Q: The target is a thermonuclease family protein from Brachyspira, with this sequence: MDGDTISYNNNLYRFIGIDAPELEQVYGKEARDYVSNLIKNSDKVSMLVSSYDIFDRILCHVLIDDVPLAYYMIEEKLAKETVLKYGDNGFSEIASNIVYLSKFQGRRKFTDPARYRRENR

The starting antibody Fv has heavy (HC) and light (LC) chains, each numbered sequentially: VH: QVQLVQSGAEVRKPGASTKVSCKASGYNYLFVYMHWVRQAPGQGLEWMGIIDMLDGSTTYAQKLQGRVTMTRDTSTSTVYMELSSLRSEDTAVYYCARSNVQVGSDDWRMYYWGQGTLVTVSS VL: QSVLTQPSSVSGTPGQRVTISCSGSSSNIGSSGVNWYQQLPGTAPKLLIYGNNDRRSGVPDRFSGSKSGTSASLAISGLQSEDEADYYCAARDSSRNIAVFGGGTKLTVL

Here is the predicted structure of the unmutated complex.
């Protein structure tokens, strides 16, 4: 799976509100390694579960020391936001912050991470 | 890992201003709060204020209102604390500290601290 | 003075259990998680306990925190000489505009 999916205790989890590159993409390993490093260096990892998708993955927000993982991923440009297309999945505060972080990046003339990753294949 | 690195020690005269910097190294993550906390010699910790690194909004301790200004430079992940109209009782070690924007009850737990900057106010 | 009240000092001998109290009000401890910081001589404070009773990674389990109403407590069991330090409690005010610290407690290991 890519940087927006993890396996834990025999369950597959899909991170909501974001879309990360596939493992074979240039930044796919970077996204996975960044998630792994956040977990390794945390005091506490917890989850806010929304539902299951059609692949029986658990749709959730992962919290790193009470901070949604999605915030880190959007800020680091290792995922793009999907809230505007798919909604808030029942977590309006987190969704609003994901959208806010995404818009903030555009106004600062940051290189589009997906385009950058595609161009540096 | 995240490290907060502060500018060097300063000596100032009464009535002057000081501006201390605090640069985050490691991750360029801006959705955080930066705090300033000072400690006079032999005394306890005194919270001075907070700045949101992303939008720049600030709240200051009432005692320091009108004398303290906090700003940030998002391109360098740096926060600044400026204290004006200095007095001898402003002699202290000034710390920056970081807390994260968290879900639920946000207690402003300060995970990371700078090494401190001694500001001495003497004539 | 400090908004949160701590004893100025406490002492114990190696192996003993000591507690450090922190007294506040409904607007701070009563409505916020309580954080505890350890400050070794000549160093910056470091987060030890957060959210009343959660330990920072790398903090021994002989350190524990608790809260009841508007009071909080830090307990150190199996006291060791390296525990000698200043300890501060902290909380956010219910206005969510400020943080408040206790006056600090000097722990001496005899």
């Amino acid at each position: 799976m890519d940087g927006d999916t993890i396996s834990y205790n025999n369950n597959l989890y899909r991170f909501i509100g974001i879309d990360a590159p596939e493992l074979e993409q240039v930044y796919g390993k970077e996204a996975r390694d960044y998630v792994s490093n956040l977990i390794k260096n945390s005091d506490k990892v917890s989850m806010l579960v929304s539902s299951y998708d059609i692949f029986d993955r658990i749709l959730c927000h992962v919290l790193i020391d009470d901070v949604p993982l999605a915030y880190y991923m959007i800020e680091e440009k290792l995922a793009k936001e999907t809230v505007l297309k798919y909604g808030d999945n029942g977590f309006s505060e987190i969704a609003s912050n994901i959208v806010y972080l995404s818009k903030f990046q555009g106004r600062r003339k940051f290189t589009d991470p997906a385009r950058y990753r595609r161009e540096n294949r | 890992q995240v490290q907060l690195v502060q500018s060097g020690a300063e000596v100032r005269k009464p009535g002057a201003s000081t501006k201390v910097s605090c640069k985050a190294s490691g991750y360029n993550y801006l959705f955080v709060y930066m705090h300033w906390v000072r400690q006079a010699p032999g005394q306890g910790l005194e919270w001075m204020g907070i700045i949101d690194m992303l939008d720049g909004s600030t709240t200051y301790a009432q005692k320091l209102q009108g004398r303290v200004t906090m700003t940030r430079d998002t391109s360098t992940s740096t926060v600044y604390m400026e204290l004006s109209s200095l007095r001898s009782e402003d002699t202290a070690v000034y710390y920056c500290a970081r807390s994260n924007v968290q879900v639920g009850s946000d207690d402003w737990r300060m995970y990371y601290w700078g090494q401190g900057t001694l500001v001495t106010v003497s004539s | 003075q400090s908004v949160l009240t701590q004893p100025s000092s406490v002492s114990g001998t190696p192996g003993q259990r000591v507690t450090i109290s922190c007294s506040g009000s409904s607007s701070n401890i009563g409505s916020s998680g309580v954080n505890w910081y350890q400050q070794l001589p000549g160093t910056a404070p470091k987060l030890l306990i957060y959210g009343n009773n959660d330990r920072r990674s790398g903090v021994p389990d002989r350190f524990s925190g608790s809260k009841s109403g508007t009071s909080a407590s830090l307990a150190i069991s199996g006291l060791q000489s390296e525990d000698e330090a200043d300890y501060y409690c902290a909380a956010r005010d219910s206005s969510r505009n400020i943080a408040v610290f206790g006056g600090g407690t000097k722990l001496t290991v005899l």

A: All structures and effects on binding here are a prediction model's presumably reasonable guesses, not measurements.

Q: The first trial changes LC tyrosine 50 to glycine and LC serine 57 to aspartate. What happens?

A: LC Tyr50, in the framework, grazes target Asp43, Lys44 and Asp65, while LC Ser57 in CDR-L2 rests against Asp43 and shares a backbone hydrogen bond with it. The variant ranks far worse than the start, which remains the template, the best design so far. No reliable pose emerges. The new aspartate may repel Asp43, or glycine may remove structural support.

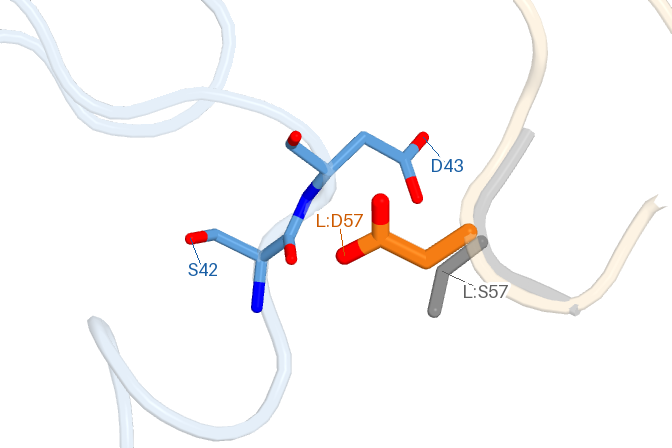
LC serine 57 to aspartate, laid onto the template's pose, with the old side chain gray, the new one orange and target Ser42 and Asp43 blue. Here and below, any dashes link polar atoms that lie close in one sampled model; the text counts only contacts that most of the models share.

Q: What about HC glutamine 102 to threonine?

A: HC Gln102, in CDR-H3, lies against target Asp66. Predicted affinity is higher, and this becomes the template. Threonine keeps that contact, although LC Arg56 loses a salt bridge to target Asp43. The contacts don't explain the gain; perhaps the shorter, branched side chain steadies the loop.

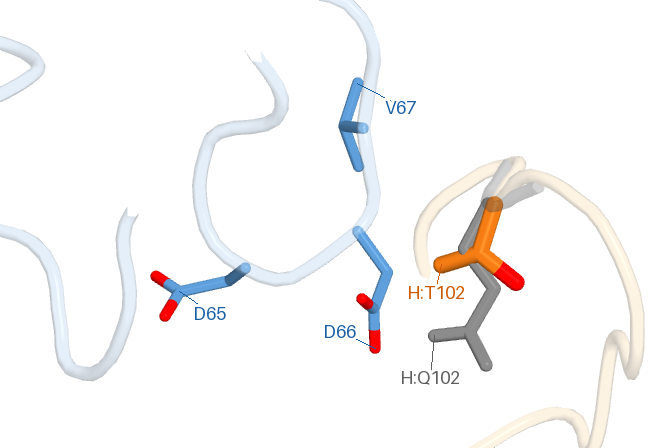
HC glutamine 102 to threonine, beside target Asp65, Asp66 and Val67.

Q: And HC phenylalanine 31 to isoleucine?

A: This CDR-H1 ring meets Tyr71, Asn97, Tyr100 and Leu101 on the target's helices. The substitution is expected to hurt badly and is dropped. The antibody can no longer be placed with confidence, which suggests that isoleucine, though hydrophobic, cannot replace the ring's reach and flat face.

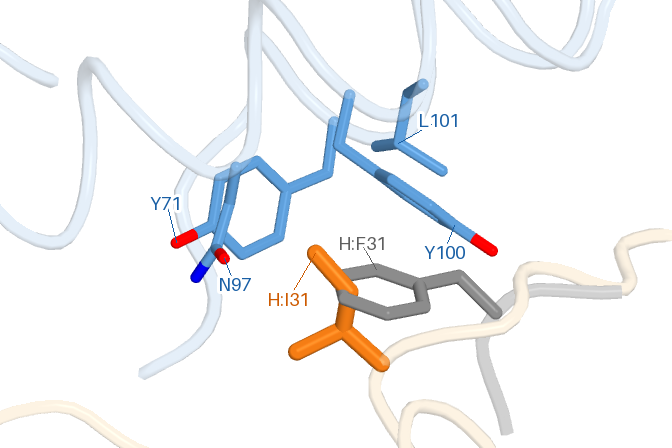
HC phenylalanine 31 to isoleucine, with target Tyr71, Asn97, Tyr100 and Leu101.

Q: How does HC tyrosine 29 to asparagine fare together with HC valine 103 to tyrosine?

A: HC Tyr29 touches target Tyr72 and Glu75. HC Val103 touches target Pro68 and Ile94, and its backbone hydrogen-bonds to that of Asp66. The variant is expected to be a stronger binder, so both substitutions carry forward.

HC Tyr103 keeps valine's contacts and also reaches target Leu48, Leu63 and Glu93. In CDR-H1, HC Asn29 makes a backbone hydrogen bond to target Glu75, HC Leu30 settles against that glutamate, and HC Asn28 gains contact with target Tyr72 and a backbone hydrogen bond to Glu76. Better filling of a largely hydrophobic patch, a better seated CDR-H1, or both could be responsible.

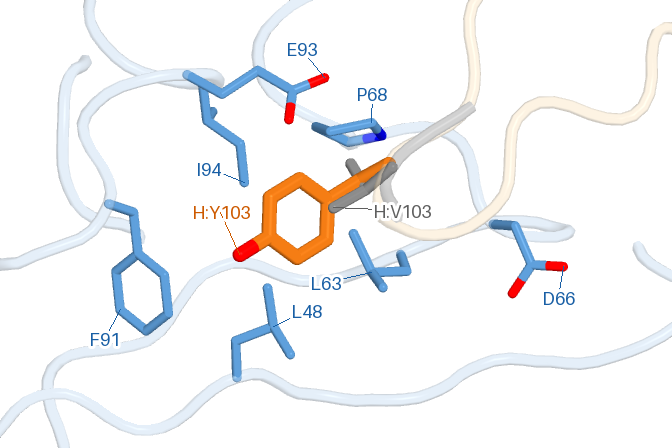
HC valine 103 to tyrosine, among target Leu48, Leu63, Pro68, Glu93 and Ile94.

Q: What does LC serine 95 to isoleucine do?

A: LC Ser95, in CDR-L3, has no lasting contact with the target. Predicted affinity is about the same, and the template keeps serine. Isoleucine makes no steady contact either, probably because the position lies outside the interface.

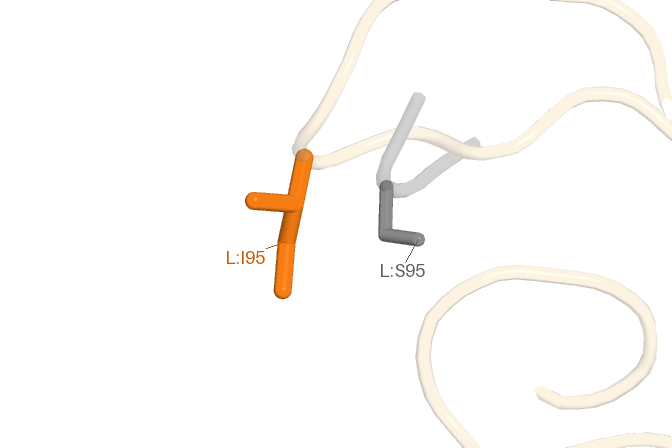
LC serine 95 to isoleucine, with no target residue near enough to draw.

Q: Suppose a trial combines HC tyrosine 103 to histidine, HC arginine 109 to leucine, LC tyrosine 50 to glutamate and LC arginine 55 to isoleucine?

A: HC Tyr103 covers the hydrophobic patch, and HC Arg109 forms a salt bridge with target Asp66. LC Tyr50 skims target Asp43, Lys44, Asp65 and Asp66, and LC Arg55 just reaches Asp43. This combination ranks far worse and is discarded, with no dependable pose. Removing two positive charges and adding a negative one plausibly clashes with the target's aspartates, though no single substitution can be blamed.

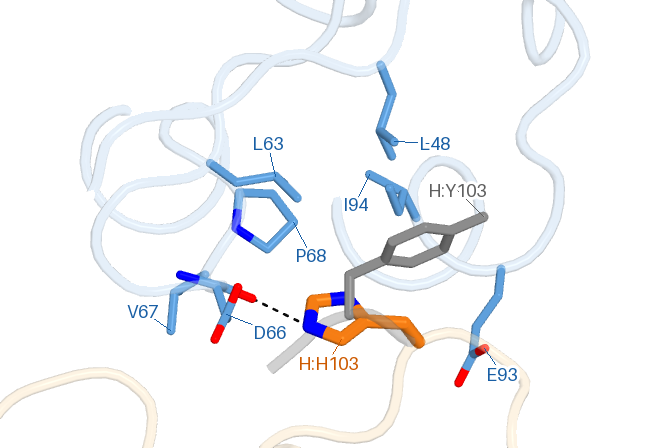
HC tyrosine 103 to histidine, with target Leu48, Leu63, Asp66, Pro68 and Ile94.

Q: What about HC phenylalanine 31 to tryptophan, HC tyrosine 111 to asparagine, LC tyrosine 50 to tryptophan and LC arginine 56 to asparagine?

A: HC Phe31 sits against target Tyr71, Asn97 and Leu101, with a backbone hydrogen bond to Glu75. HC Tyr111 hydrogen-bonds to target Asp43, which both LC residues brush. The result is expected to be a much weaker binder, so the template stands.

The pose shifts. HC Trp31 keeps the packing but loses the hydrogen bond, HC Asn111 makes no steady contact, and HC Val101 leaves target Tyr71. LC Trp50 presses on target Lys44, while LC Asn56 stays marginal. The bulkier rings may be displacing the antibody.

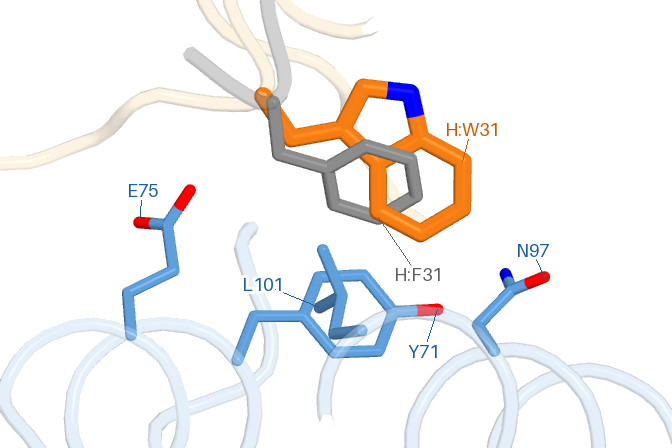
HC phenylalanine 31 to tryptophan, with target Tyr71, Glu75, Asn97 and Leu101.

Q: And HC asparagine 28 to alanine, tyrosine 103 to phenylalanine, serine 105 to threonine and tyrosine 111 to tryptophan?

A: HC Asn28 contacts target Tyr72 and Glu76, HC Tyr103 occupies the hydrophobic patch, HC Ser105 has no steady partner, and HC Tyr111 hydrogen-bonds to target Asp43. Together the substitutions are expected to help, and all four enter the template.

HC Ala28 still touches Tyr72 but loses the backbone bond to Glu76. HC Phe103 retains all of tyrosine's contacts, so the hydroxyl looks dispensable. HC Thr105 grazes target Asp66, and HC Trp111 trades the hydrogen bond for packing against target Asp43 and Asp65. Its broader ring may contribute, but this trial doesn't isolate it.

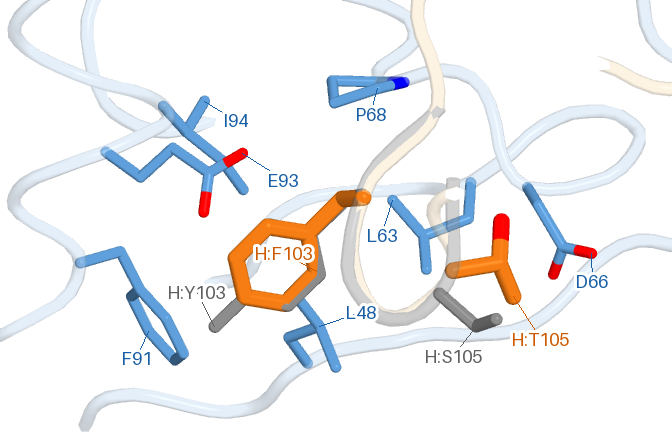
HC tyrosine 103 to phenylalanine and serine 105 to threonine, with target Leu48, Leu63, Asp66, Pro68 and Ile94.

Q: What comes of HC leucine 30 to lysine with LC aspartate 54 to phenylalanine?

A: HC Leu30 holds target Glu75 through packing and a backbone hydrogen bond, and LC Asp54 forms a salt bridge with target Lys44. Predicted affinity is far lower, and neither is kept. The pose is uncertain. Phenylalanine cannot form that salt bridge, which may matter, as may the loss of leucine's packing.

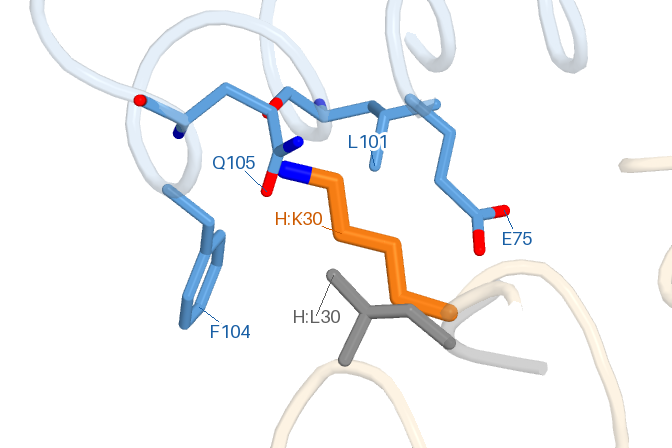
HC leucine 30 to lysine, laid onto the template's pose, near target Glu75, Leu101, Phe104 and Gln105.

Q: How about HC asparagine 100 to phenylalanine, valine 101 to phenylalanine, threonine 102 to arginine and tryptophan 111 to tyrosine?

A: The first three touch target Val67, Tyr71 and Asp66 respectively, and HC Trp111 covers target Asp43 and Asp65. The design ranks far worse and is set aside.

HC Phe100 meets Asp65 and Val67, and HC Tyr111 keeps its packing and hydrogen-bonds to Asp43. However, HC Phe101 makes only glancing contacts and HC Arg102 no steady ones. HC Phe103 loses target Leu63, while in CDR-H2, HC Leu54 loses target Leu101 and HC Asp55 its hydrogen bond to target Tyr100. Three consecutive larger residues may distort CDR-H3 and unseat its neighbours.

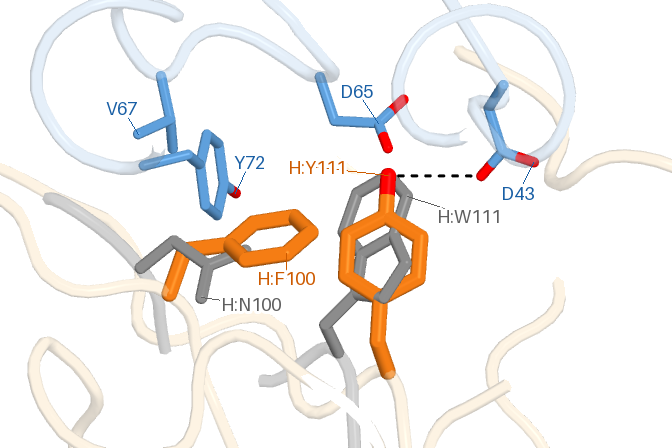
HC tryptophan 111 to tyrosine and asparagine 100 to phenylalanine, with target Asp43, Asp65, Val67 and Tyr72.

Q: What does HC tryptophan 111 to arginine do alone?

A: The tryptophan lies across target Asp43 and Asp65. Replacing it is expected to hurt, so it stays. Arginine forms a salt bridge with Asp43 and still touches Asp65, but that charge pairing apparently doesn't make up for a broad, rigid ring.

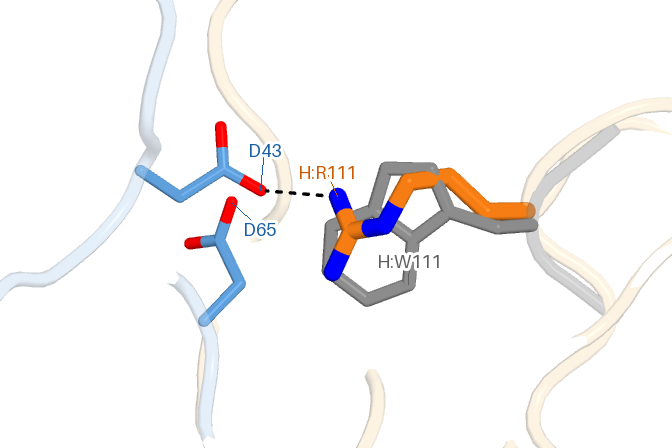
HC tryptophan 111 to arginine, beside target Asp43 and Asp65.

Q: And HC asparagine 29 to serine with LC tyrosine 50 to phenylalanine?

A: HC Asn29 has a backbone hydrogen bond to target Glu75, and LC Tyr50 lightly touches target Asp43 and Lys44. Predicted affinity is much lower, leaving the template unchanged. HC Ser29 preserves the bond and LC Phe50 rests on Lys44, so the contacts offer no clear explanation.

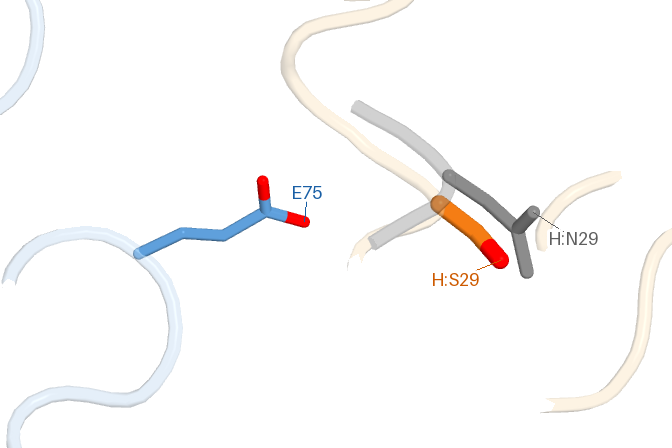
HC asparagine 29 to serine, beside target Glu75.

Q: What happens with HC alanine 28 to glutamate, HC aspartate 55 to glutamate, HC arginine 109 to glutamine and LC arginine 56 to glutamine?

A: HC Ala28 touches target Tyr72, HC Asp55 hydrogen-bonds to target Tyr100, HC Arg109 pairs with target Asp66, and LC Arg56 grazes target Asp43. This variant is expected to be a far weaker binder and is dropped. It has no convincing pose. A more negative antibody probably suits this acidic surface poorly, especially without the Asp66 salt bridge.

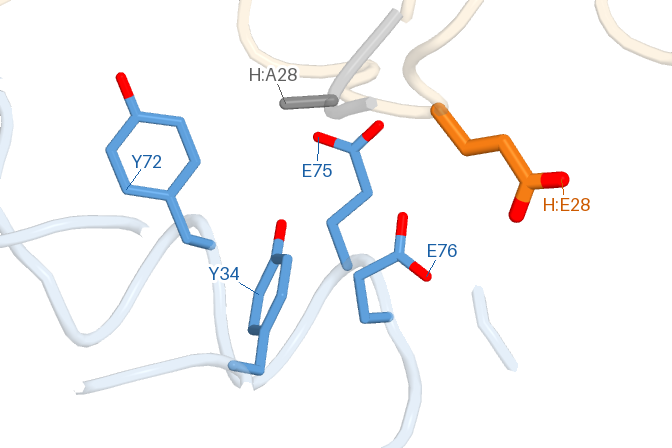
HC alanine 28 to glutamate, laid onto the template's pose, near target Tyr34, Tyr72, Glu75 and Glu76.

Q: What about HC alanine 28 to lysine by itself?

A: The alanine sits against target Tyr72, near Glu75 and Glu76. With lysine the design ranks far worse, so alanine remains. HC Lys28 only brushes Glu76, and HC Asn29 now touches Tyr72 but loses its backbone bond to Glu75. Despite the complementary charge, a long side chain seems to upset the loop's seating.

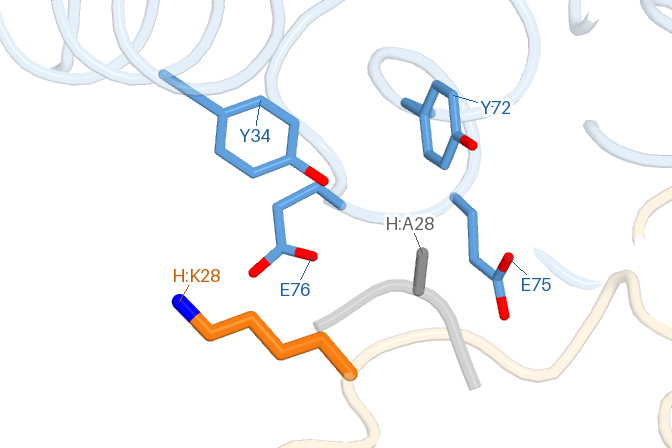
HC alanine 28 to lysine, with target Tyr34, Tyr72, Glu75 and Glu76.

Q: How do HC phenylalanine 103 to leucine and HC tryptophan 111 to tyrosine fare?

A: HC Phe103 contacts target Leu48, Leu63, Pro68, Glu93 and Ile94, and HC Trp111 covers target Asp43 and Asp65. Predicted affinity is lower, and the pair is not kept. HC Leu103 retains the backbone bond to target Asp66 but misses Leu48 and Pro68, while HC Tyr111 hardly reaches its aspartates. The reduced packing presumably outweighs a new backbone hydrogen bond from HC Gly104 to target Glu93.

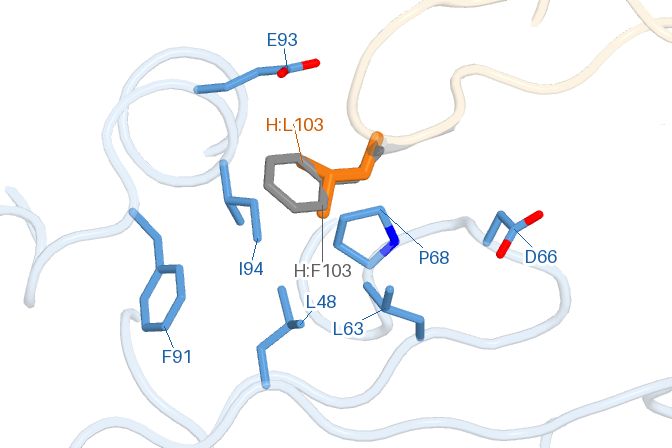
HC phenylalanine 103 to leucine, among target Leu48, Leu63, Pro68, Glu93 and Ile94.

Q: And HC alanine 28 to glutamine, HC aspartate 55 to tyrosine, HC phenylalanine 103 to histidine and LC serine 57 to tyrosine?

A: In that order, the old residues engage the target's Tyr72, Tyr100, hydrophobic patch and Asp43. The set is expected to hurt greatly, and the template holds. No trustworthy pose is found. Histidine may be too polar for the patch, and the other three add bulk where there may be little room.

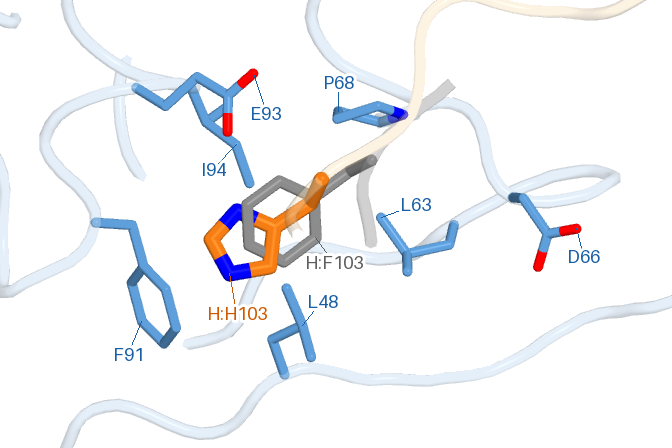
HC phenylalanine 103 to histidine, with target Leu48, Leu63, Pro68, Phe91 and Ile94.

Q: What about HC phenylalanine 31 to methionine, HC phenylalanine 103 to asparagine, HC tryptophan 111 to arginine and LC arginine 56 to aspartate?

A: HC Phe31 lies against target Tyr71, Asn97 and Leu101, HC Phe103 fills the patch, and HC Trp111 covers target Asp65 and Asp43, which LC Arg56 also skims. The variant ranks far worse and is discarded. Its placement is unresolved, plausibly because three aromatic anchors vanish at once.

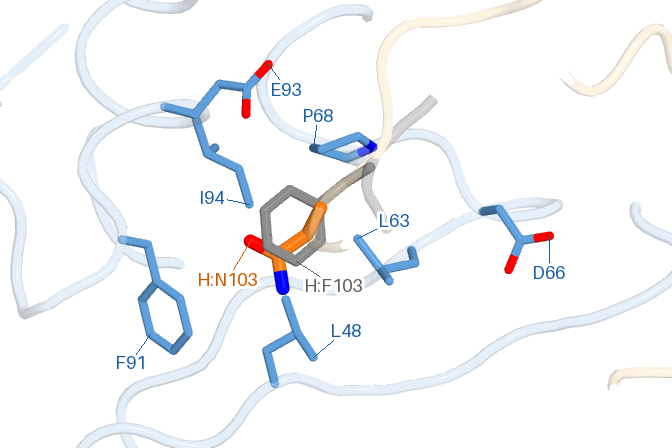
HC phenylalanine 103 to asparagine, with target Leu48, Leu63, Asp66, Pro68 and Ile94.

Q: Which design comes out best overall?

A: The eighth trial's template ranks far better than the start and has a confidently predicted interface. Its substitutions are all in HC: asparagine 28 to alanine, tyrosine 29 to asparagine, glutamine 102 to threonine, valine 103 to phenylalanine, serine 105 to threonine and tyrosine 111 to tryptophan.

Its sequence is: VH: QVQLVQSGAEVRKPGASTKVSCKASGYANLFVYMHWVRQAPGQGLEWMGIIDMLDGSTTYAQKLQGRVTMTRDTSTSTVYMELSSLRSEDTAVYYCARSNVTFGTDDWRMWYWGQGTLVTVSS VL: QSVLTQPSSVSGTPGQRVTISCSGSSSNIGSSGVNWYQQLPGTAPKLLIYGNNDRRSGVPDRFSGSKSGTSASLAISGLQSEDEADYYCAARDSSRNIAVFGGGTKLTVL

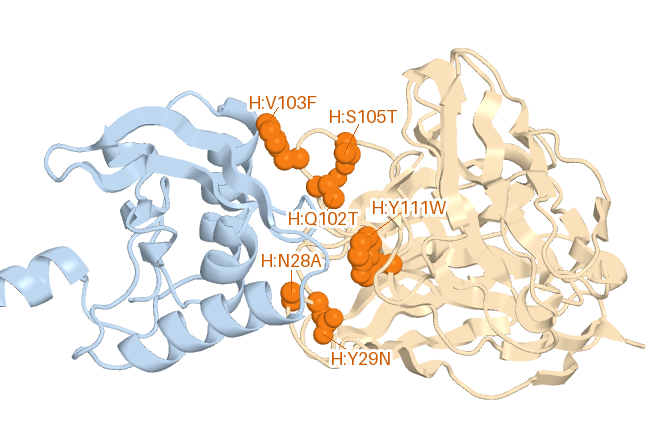
The whole final complex, with the target pale blue, the binder pale orange and side chains that differ from the start as orange spheres.

Q: What does this target want from a binder?

A: The predictions favor three aromatic anchors: HC Phe31 against target Tyr71, Asn97 and Leu101; phenylalanine or tyrosine at HC 103 among target Leu48, Leu63, Pro68 and Ile94; and HC Trp111 over target Asp43 and Asp65. They also favor compact residues at HC 28 and 102, with backbone hydrogen bonds holding CDR-H1 to target Glu75 and CDR-H3 to target Asp66.

Around these, the best design keeps HC Tyr27 on target Tyr34 and Leu38, HC Leu54 on target Tyr100, Leu101 and Phe104, and salt bridges from HC Arg109 to target Asp66 and LC Asp54 to target Lys44.

The predictions disfavor isoleucine at HC 31 and lysine at HC 28, and rank arginine below tryptophan at HC 111, so positive charge near the target's acids is not enough. On weaker evidence, from combined substitutions only, they also argue against adding negative charge, crowding HC 100 to 102, putting smaller or more polar residues at HC 103, and replacing LC Tyr50.